# Fitting a nanobody to a dehydratase surface

A phenylalanine stands where a strand turns into a loop, close to a helix bearing charged and aromatic side chains. This site belongs to the target, a putative pterin-4-alpha-carbinolamine dehydratase from Actinomycetota.

Target sequence: MAWHEEGSALVQDYEFGDFAGAIRFVNEVARLAEAKGHHPDILIHGWNKVRLTLSTHTSGTVTDLDRGLAADIDDL

Starting nanobody: EVQLVESGGGLVQPGGSLRLSCAASGFTFDRATMSWVRQAPGKGLEWVSYIILLYDMLNYADSVKGRFTISRDNSKNTLYLQMNSLRAEDTASYYCARTESPKSTDFVWGQGTLVTVSS

Co-folded model of the target and the binder:
């Protein structure tokens, strides 16, 4: 699935077979975010779903930081 | 040697259900990306669903979402596709595939199992 723009953010939705898998994925996203110094909004909902929202609030638009983190996440 | 063996296909009426199995061997199952793909008669390949086993992350083609469920049993190295509410357009040969292996160009496909949905 490709990331899509919603307003000034990149958004991706994920579905997992169980809660533990969603948490493992979120932990890897967190590791990438810390390494890059750029942090997404992470919503775990519906017990097995995750929504990631990447934005750069100081710019008002999708930035190279947002796209770079999205690319790293896609390589997981 | 990597092997994938599909089973569970057959003839079913519209609205019916089938469960496909894919027995896998010869690779580390728990970190693979596994897929179901299908080929309708006279058509090209269509991706149906995949699972990234490390995260249990699931994805479905829009045409099957809500009707098909991909799952696995790691103790048996087996991938499943539960197909519900079958329609005539689901008629196809269904293949299990190992896809997007890290740093590998090896794609392994099974022999396929035929699903025919007909009244």
């Amino acid at each position: 699935m490709a990331w899509h723009e919603e307003g000034s953010a990149l958004v991706q939705d994920y579905e997992f077979g169980d809660f533990a898998g969603a948490i493992r994925f979120v932990n890897e996203v967190a590791r990438l975010a810390e390494a890059k110094g750029h942090h997404p909004d992470i919503l775990i909902h519906g017990w097995n779903k995750v929504r990631l929202t990447l934005s750069t609030h100081t710019s008002g638009t999708v930035t190279d930081l947002d796209r770079g983190l999205a690319a790293d996440i896609d390589d997981l | 040697e990597v092997q994938l063996v599909e089973s569970g296909g057959g003839l079913v009426q519209p609205g019916g259900s089938l469960r496909l199995s894919c027995a896998a061997s010869g690779f580390t199952f728990d970190r693979a990306t596994m897929s179901w793909v299908r080929q309708a008669p006279g058509k090209g390949l269509e991706w149906v669903s995949y699972i990234i086993l490390l995260y249990d992350m699931l994805n479905y083609a829009d045409s099957v979402k809500g009707r098909f469920t991909i799952s696995r049993d790691n103790s048996k190295n087996t991938l499943y596709l539960q197909m519900n509410s079958l329609r005539a357009e689901d008629t196809a040969s269904y293949y299990c595939a190992r896809t997007e292996s890290p740093k590998s160009t090896d794609f392994v496909w099974g022999q396929g199992t035929l699903v025919t949905v007909s009244s």

Every structure and ranking here comes from computation, and none from a laboratory measurement. Residues are numbered sequentially along each chain. Each trial makes replacements in the baseline, the best design so far, and is compared with it.

## The CDR1 loop

What does F29S do to a starting design with no reliable pose, and hence no known contacts for binder F29?

It ranks better and becomes the baseline. S29 makes no lasting contact with the target, so the effect is probably indirect.

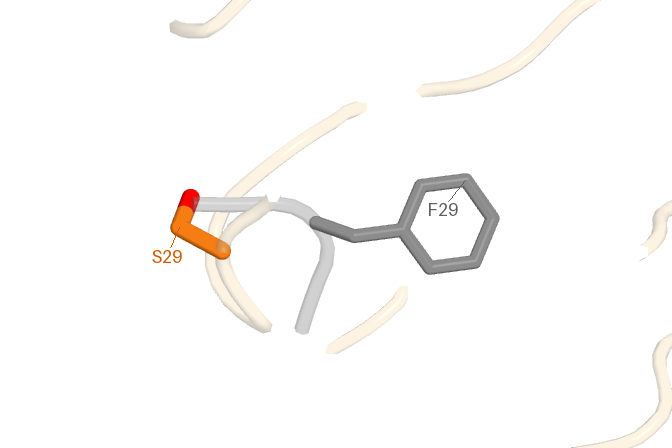
F29S has no target residue near enough to draw; close-ups show old side chains in gray, new ones in orange and target residues in blue. Only one of the repeated predictions is pictured each time, with dashes for its possible hydrogen bonds; only those that persist from model to model count as bonds in the text.

## CDR2 along the target's strand

Binder L58 lies against target E15, F16 and G17, sharing a backbone hydrogen bond with E15, while binder N59 touches target M1. How do L58M and N59Y fare?

The pair ranks worse. M58 keeps the hydrogen bond but loses the packing against E15, and Y59 leaves M1. Binder D56 gains packing against target G17 but loses its salt bridge to target R24. Any of these losses could contribute.

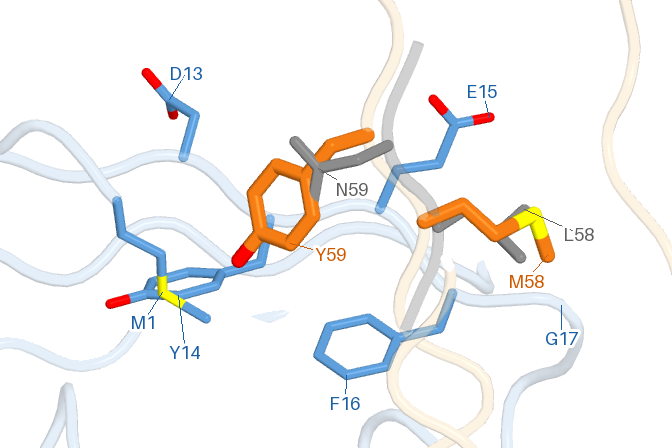
L58M and N59Y are shown with target M1, E15, F16 and G17.

What about M57G with L58F, where binder M57 nestles against target Y14, F16 and F25 and L58 follows the strand?

This design ranks far worse and cannot be placed reliably. Glycine would leave that aromatic patch uncovered, a plausible cause, though L58F may contribute.

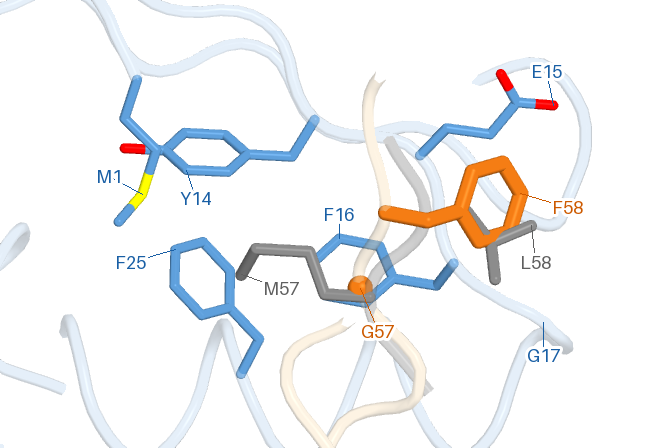
M57G and L58F appear beside target Y14, E15, F16 and F25.

Binder D56 forms a backbone hydrogen bond with target G17 and a salt bridge with R24, near the target's similarly charged D18. What follows from D56N, together with M57Q at the aromatic patch?

The ranking is far worse, with no dependable pose. Glutamine's polar amide may suit the rings poorly, but this trial cannot separate the replacements.

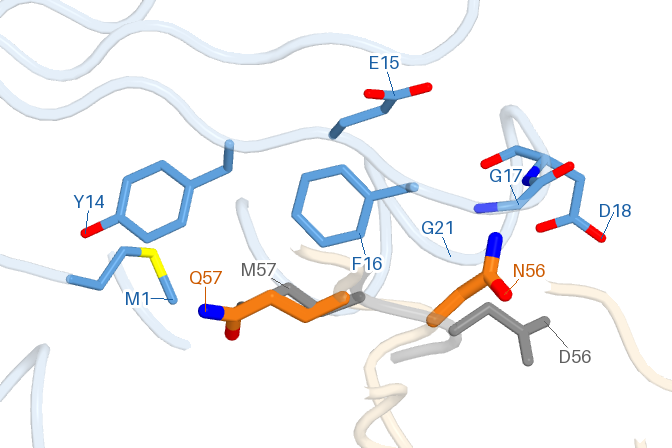
D56N and M57Q are laid onto the earlier pose near target Y14, F16, G17 and D18.

## CDR2 between strand and helix

Binder Y55 rests against target F16, R24, F25, E28 and L76. What happens with Y55V alone?

It ranks far worse, and no convincing complex emerges. Short, branched valine probably cannot span the surface that a flat ring covers.

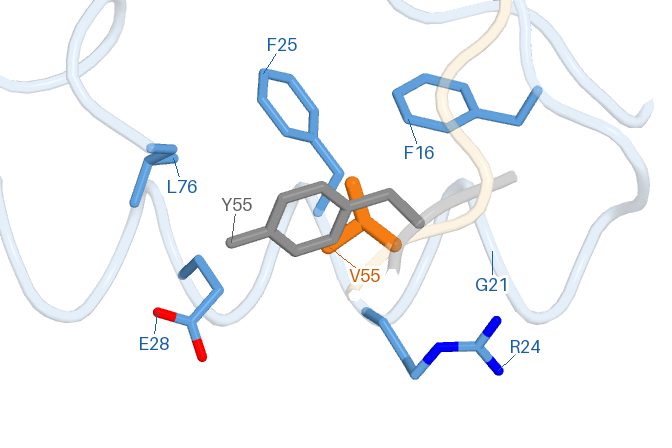
Y55V is shown among target F16, R24, F25, E28 and L76.

Binder Y55 and M57 both touch target F16 and F25. How does Y55R with M57Q compare?

The variant ranks far worse, its placement uncertain. Charged and polar groups are costly to bury, which may explain this.

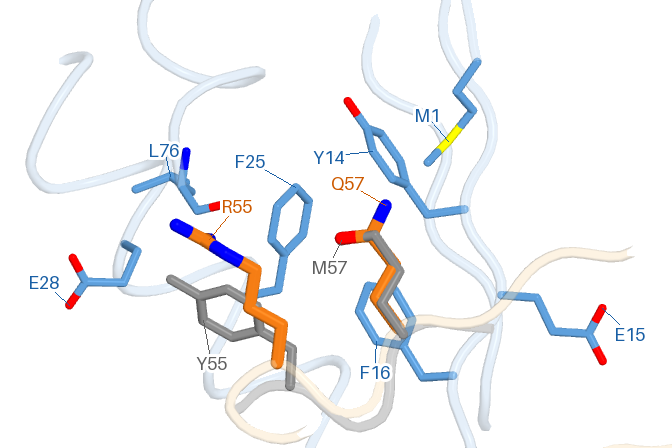
Y55R and M57Q are overlaid on the earlier pose beside target Y14, F16, F25 and E28.

What do D56E and L58Y do, replacing the binder's salt bridge partner for target R24 and its backbone partner for target E15?

Together they rank far worse, leaving no trustworthy contacts to inspect. Both side chains grow, so crowding is one possibility.

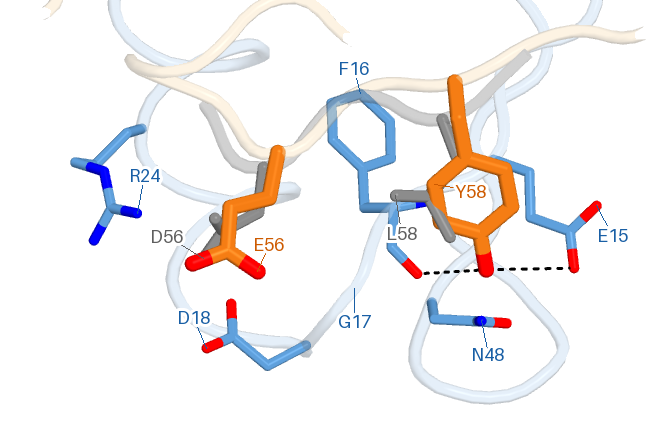
D56E and L58Y appear with target E15, G17, D18 and R24.

How does the binder respond to Y55I with M57Q, at the positions that share target F16 and F25?

It ranks far worse and has no settled pose. Isoleucine, like valine, may substitute poorly for a ring, although glutamine clouds that reading.

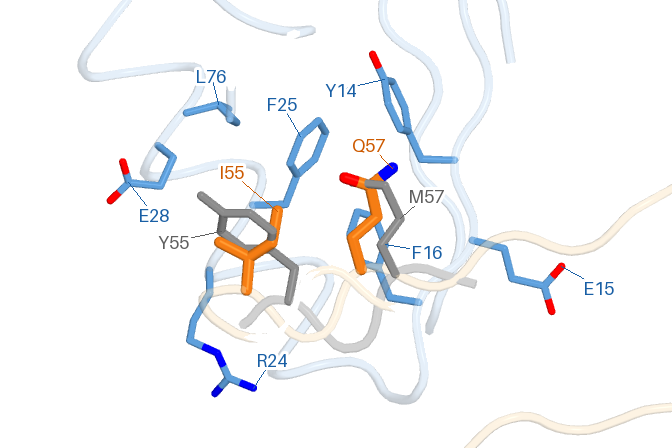
Y55I and M57Q are drawn with target Y14, F16, F25 and L76.

And Y55L with M57I, where the old side chains meet those same target rings?

This pair also ranks far worse, without a credible pose. Hydrophobicity alone seems insufficient, and reach and shape probably matter too.

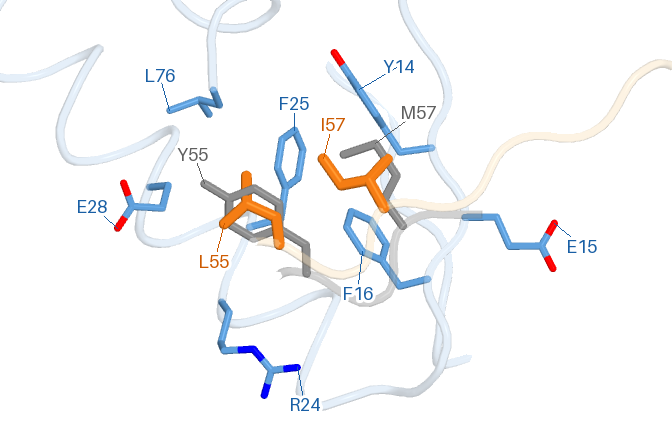
Y55L and M57I are shown near target Y14, F16, F25 and L76.

Binder D56 pairs with target R24 and G17, and binder N59 touches target M1. What comes of D56L with N59Q?

The ranking is about the same, so the baseline stays. L56 retains the backbone bond to G17, and Q59 still touches M1. The lost salt bridge to R24 appears dispensable, perhaps because removing the charge also relieves repulsion from target D18.

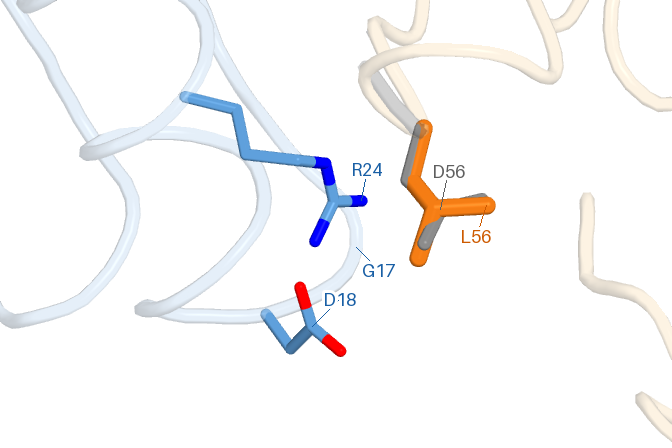
D56L appears beside target G17, D18 and R24.

With binder M57 on the aromatic patch and L58 along target E15, what do M57Q and L58I bring?

They rank far worse, with no reliable placement. Every design so far that lacks M57 fares this way, which suggests it matters, though each also carries a second replacement.

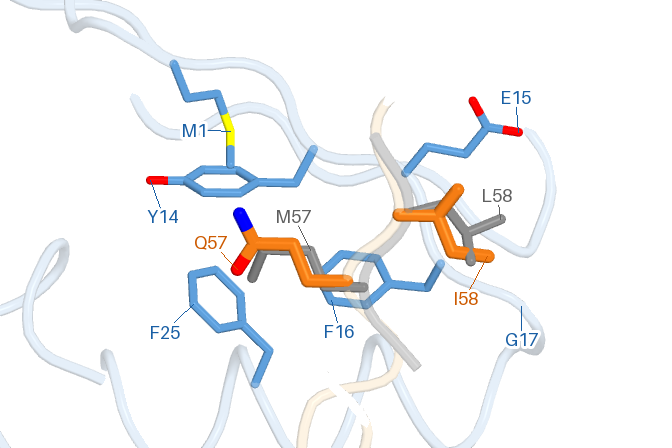
M57Q and L58I are laid onto the earlier pose near target Y14, E15, F16 and F25.

## CDR2 and the target's charged residues

The backbone of binder L54 hydrogen-bonds to target R24, and binder Y55 lies between target F16 and the helix. What is the effect of L54R with Y55F?

The design ranks better, and both replacements enter the baseline. R54 keeps the backbone bond and adds a salt bridge to target E28, while F55 touches the same residues as tyrosine. The charge pair may help, as may shedding the hydroxyl.

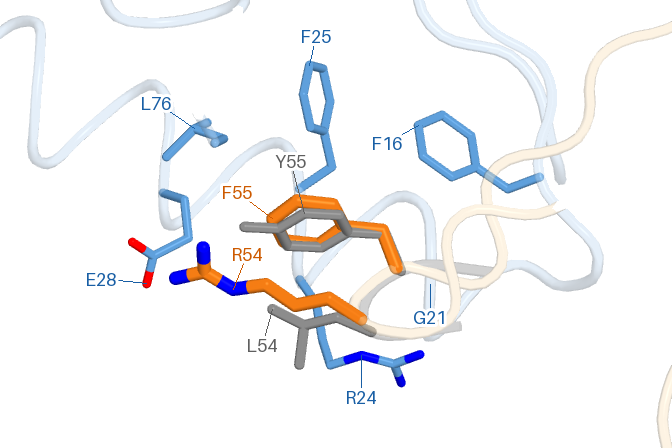
L54R and Y55F appear with target F16, R24, F25 and E28.

Binder R54 now pairs with target E28, while binder N59 has no lasting contact. How do R54K and N59S compare?

They rank worse. K54 holds the backbone bond but loses the salt bridge, and S59 finds no steady partner. Lysine may lack arginine's reach.

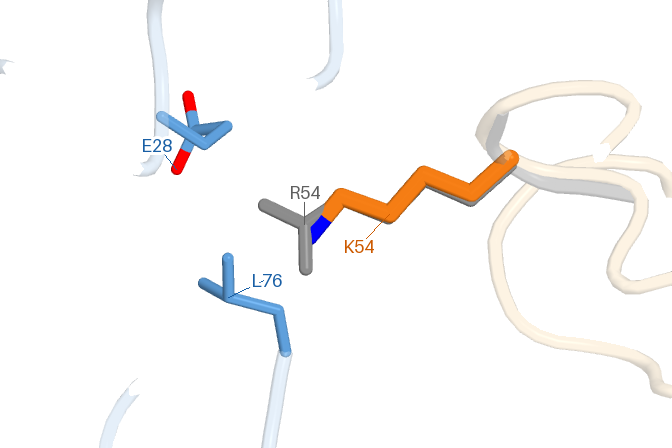
R54K is shown near target E28 and L76.

What about I52T with D56N, where binder I52 has no regular partner on the target and D56 sits among target G17, D18 and R24?

This pair ranks better and is carried forward. N56 keeps the backbone bond, gives up the R24 salt bridge and hydrogen-bonds to D18, while binder L58 no longer rests on G17. Turning repulsion into a hydrogen bond may help, though T52, still without a partner, could act indirectly.

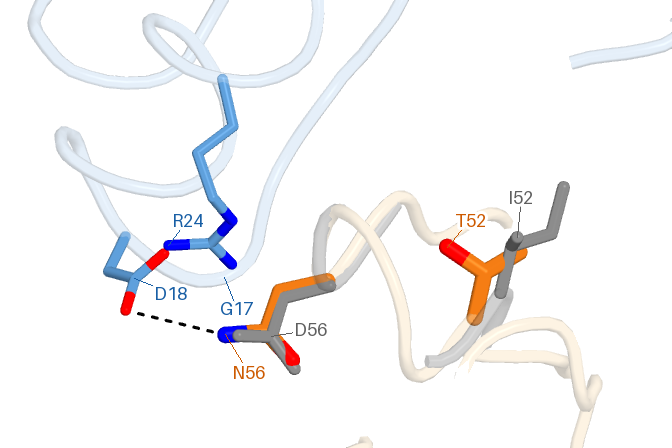
I52T and D56N are drawn with target G17, D18 and R24.

## CDR3 and CDR1

Binder K103 just grazes target D75. What does K103R change?

The ranking holds about level, and the baseline stays. R103 brushes target D74 and D75, and binder P102 settles against D75, contacts perhaps too peripheral to matter.

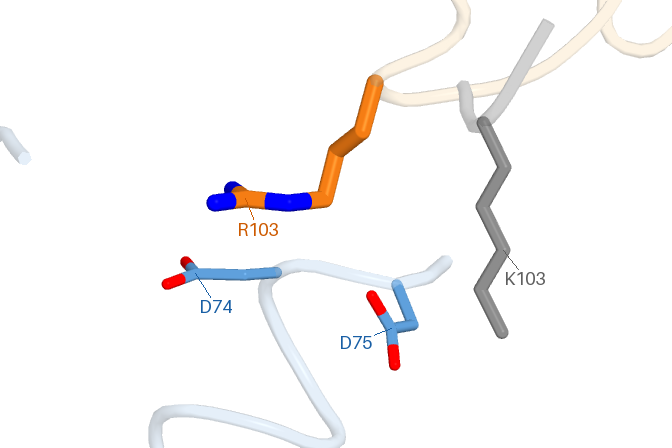
K103R appears beside target D74 and D75.

Neither A32 nor S104 of the binder steadily touches the target. How do A32S and S104L fare?

The result ranks worse. Neither new residue gains a lasting contact, and binder L58 regains packing against target G17, so the contacts do not explain the drop.

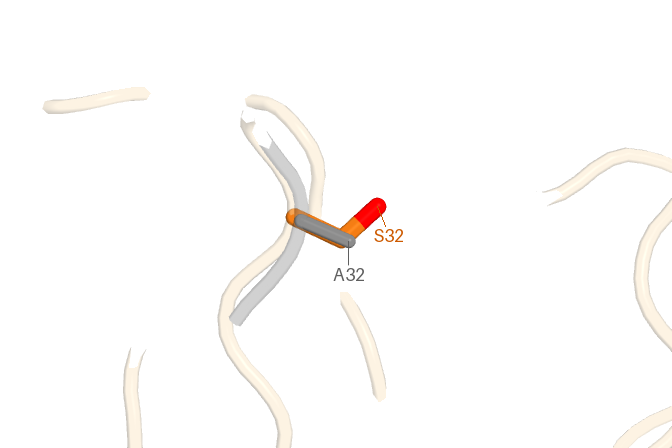
A32S has no target residue close enough to draw.

## Across the CDR2 face

Binder F55 spans target F16 and the helix, and binder L58 lies on target E15 and F16. What follows from F55Y with L58F?

It ranks worse. Both positions keep their contacts and F58 adds target G17, but binder R54 loses its packing and salt bridge with target E28, along with its closeness to the target's positive R31. Losing E28 may be the cost.

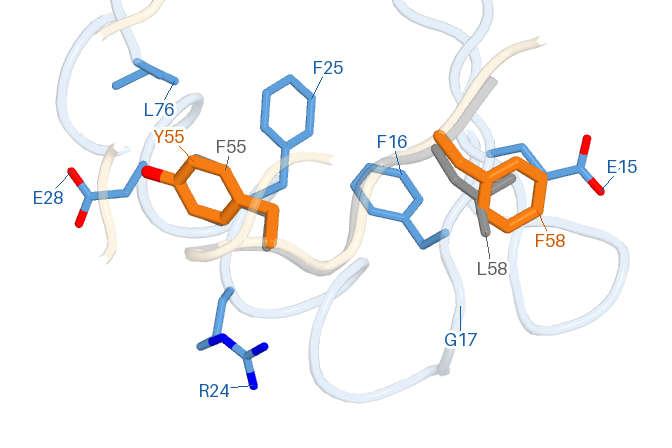
F55Y and L58F are shown with target E15, F16, F25 and E28.

Binder R54 engages target E28, and binder N56 bonds to target D18. What do R54K and N56Y do?

Together they rank worse. The backbone bonds survive, but K54 loses E28 and Y56 merely rests against D18. Both lost polar interactions plausibly count.

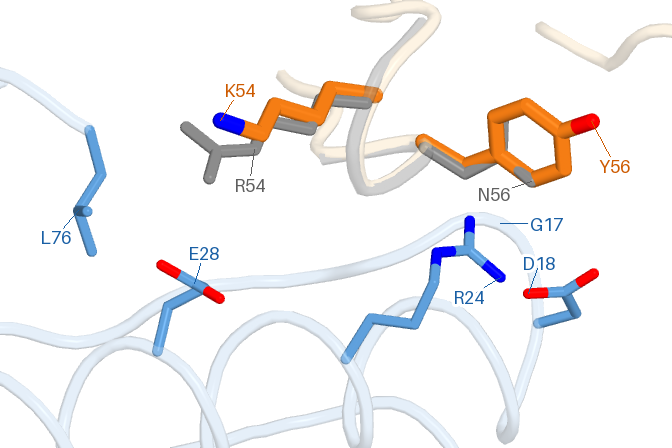
R54K and N56Y appear with target G17, D18, R24 and E28.

## The whole interface

The best design carries F29S, I52T, L54R, Y55F and D56N. It ranks far better than the start and has a confidently predicted interface.

Its sequence: EVQLVESGGGLVQPGGSLRLSCAASGFTSDRATMSWVRQAPGKGLEWVSYITLRFNMLNYADSVKGRFTISRDNSKNTLYLQMNSLRAEDTASYYCARTESPKSTDFVWGQGTLVTVSS

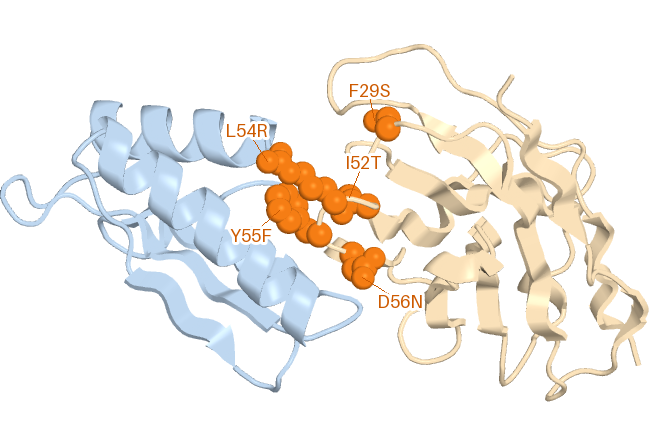
The final complex shows the target in pale blue and the binder in pale orange, with changed side chains as orange spheres.

What does this target want from a binder?

The predictions favor an interface carried by CDR2 positions 54 to 59. At its center they favor an aromatic ring at 55, against target F16, F25 and L76, and methionine at 57, against target Y14, F16 and F25. Around these they prefer arginine at 54 to reach target E28, neutral asparagine at 56 to meet target D18, leucine at 58 along the strand and an amide side chain at 59 beside target M1. Hydrogen bonds from the binder's backbone to target E15, G17 and R24 appear to align the loop.

The predictions disfavor losing the ring at 55. On the evidence of paired replacements, they also disfavor glycine, glutamine or isoleucine at 57, lysine at 54 and aromatic side chains at 58.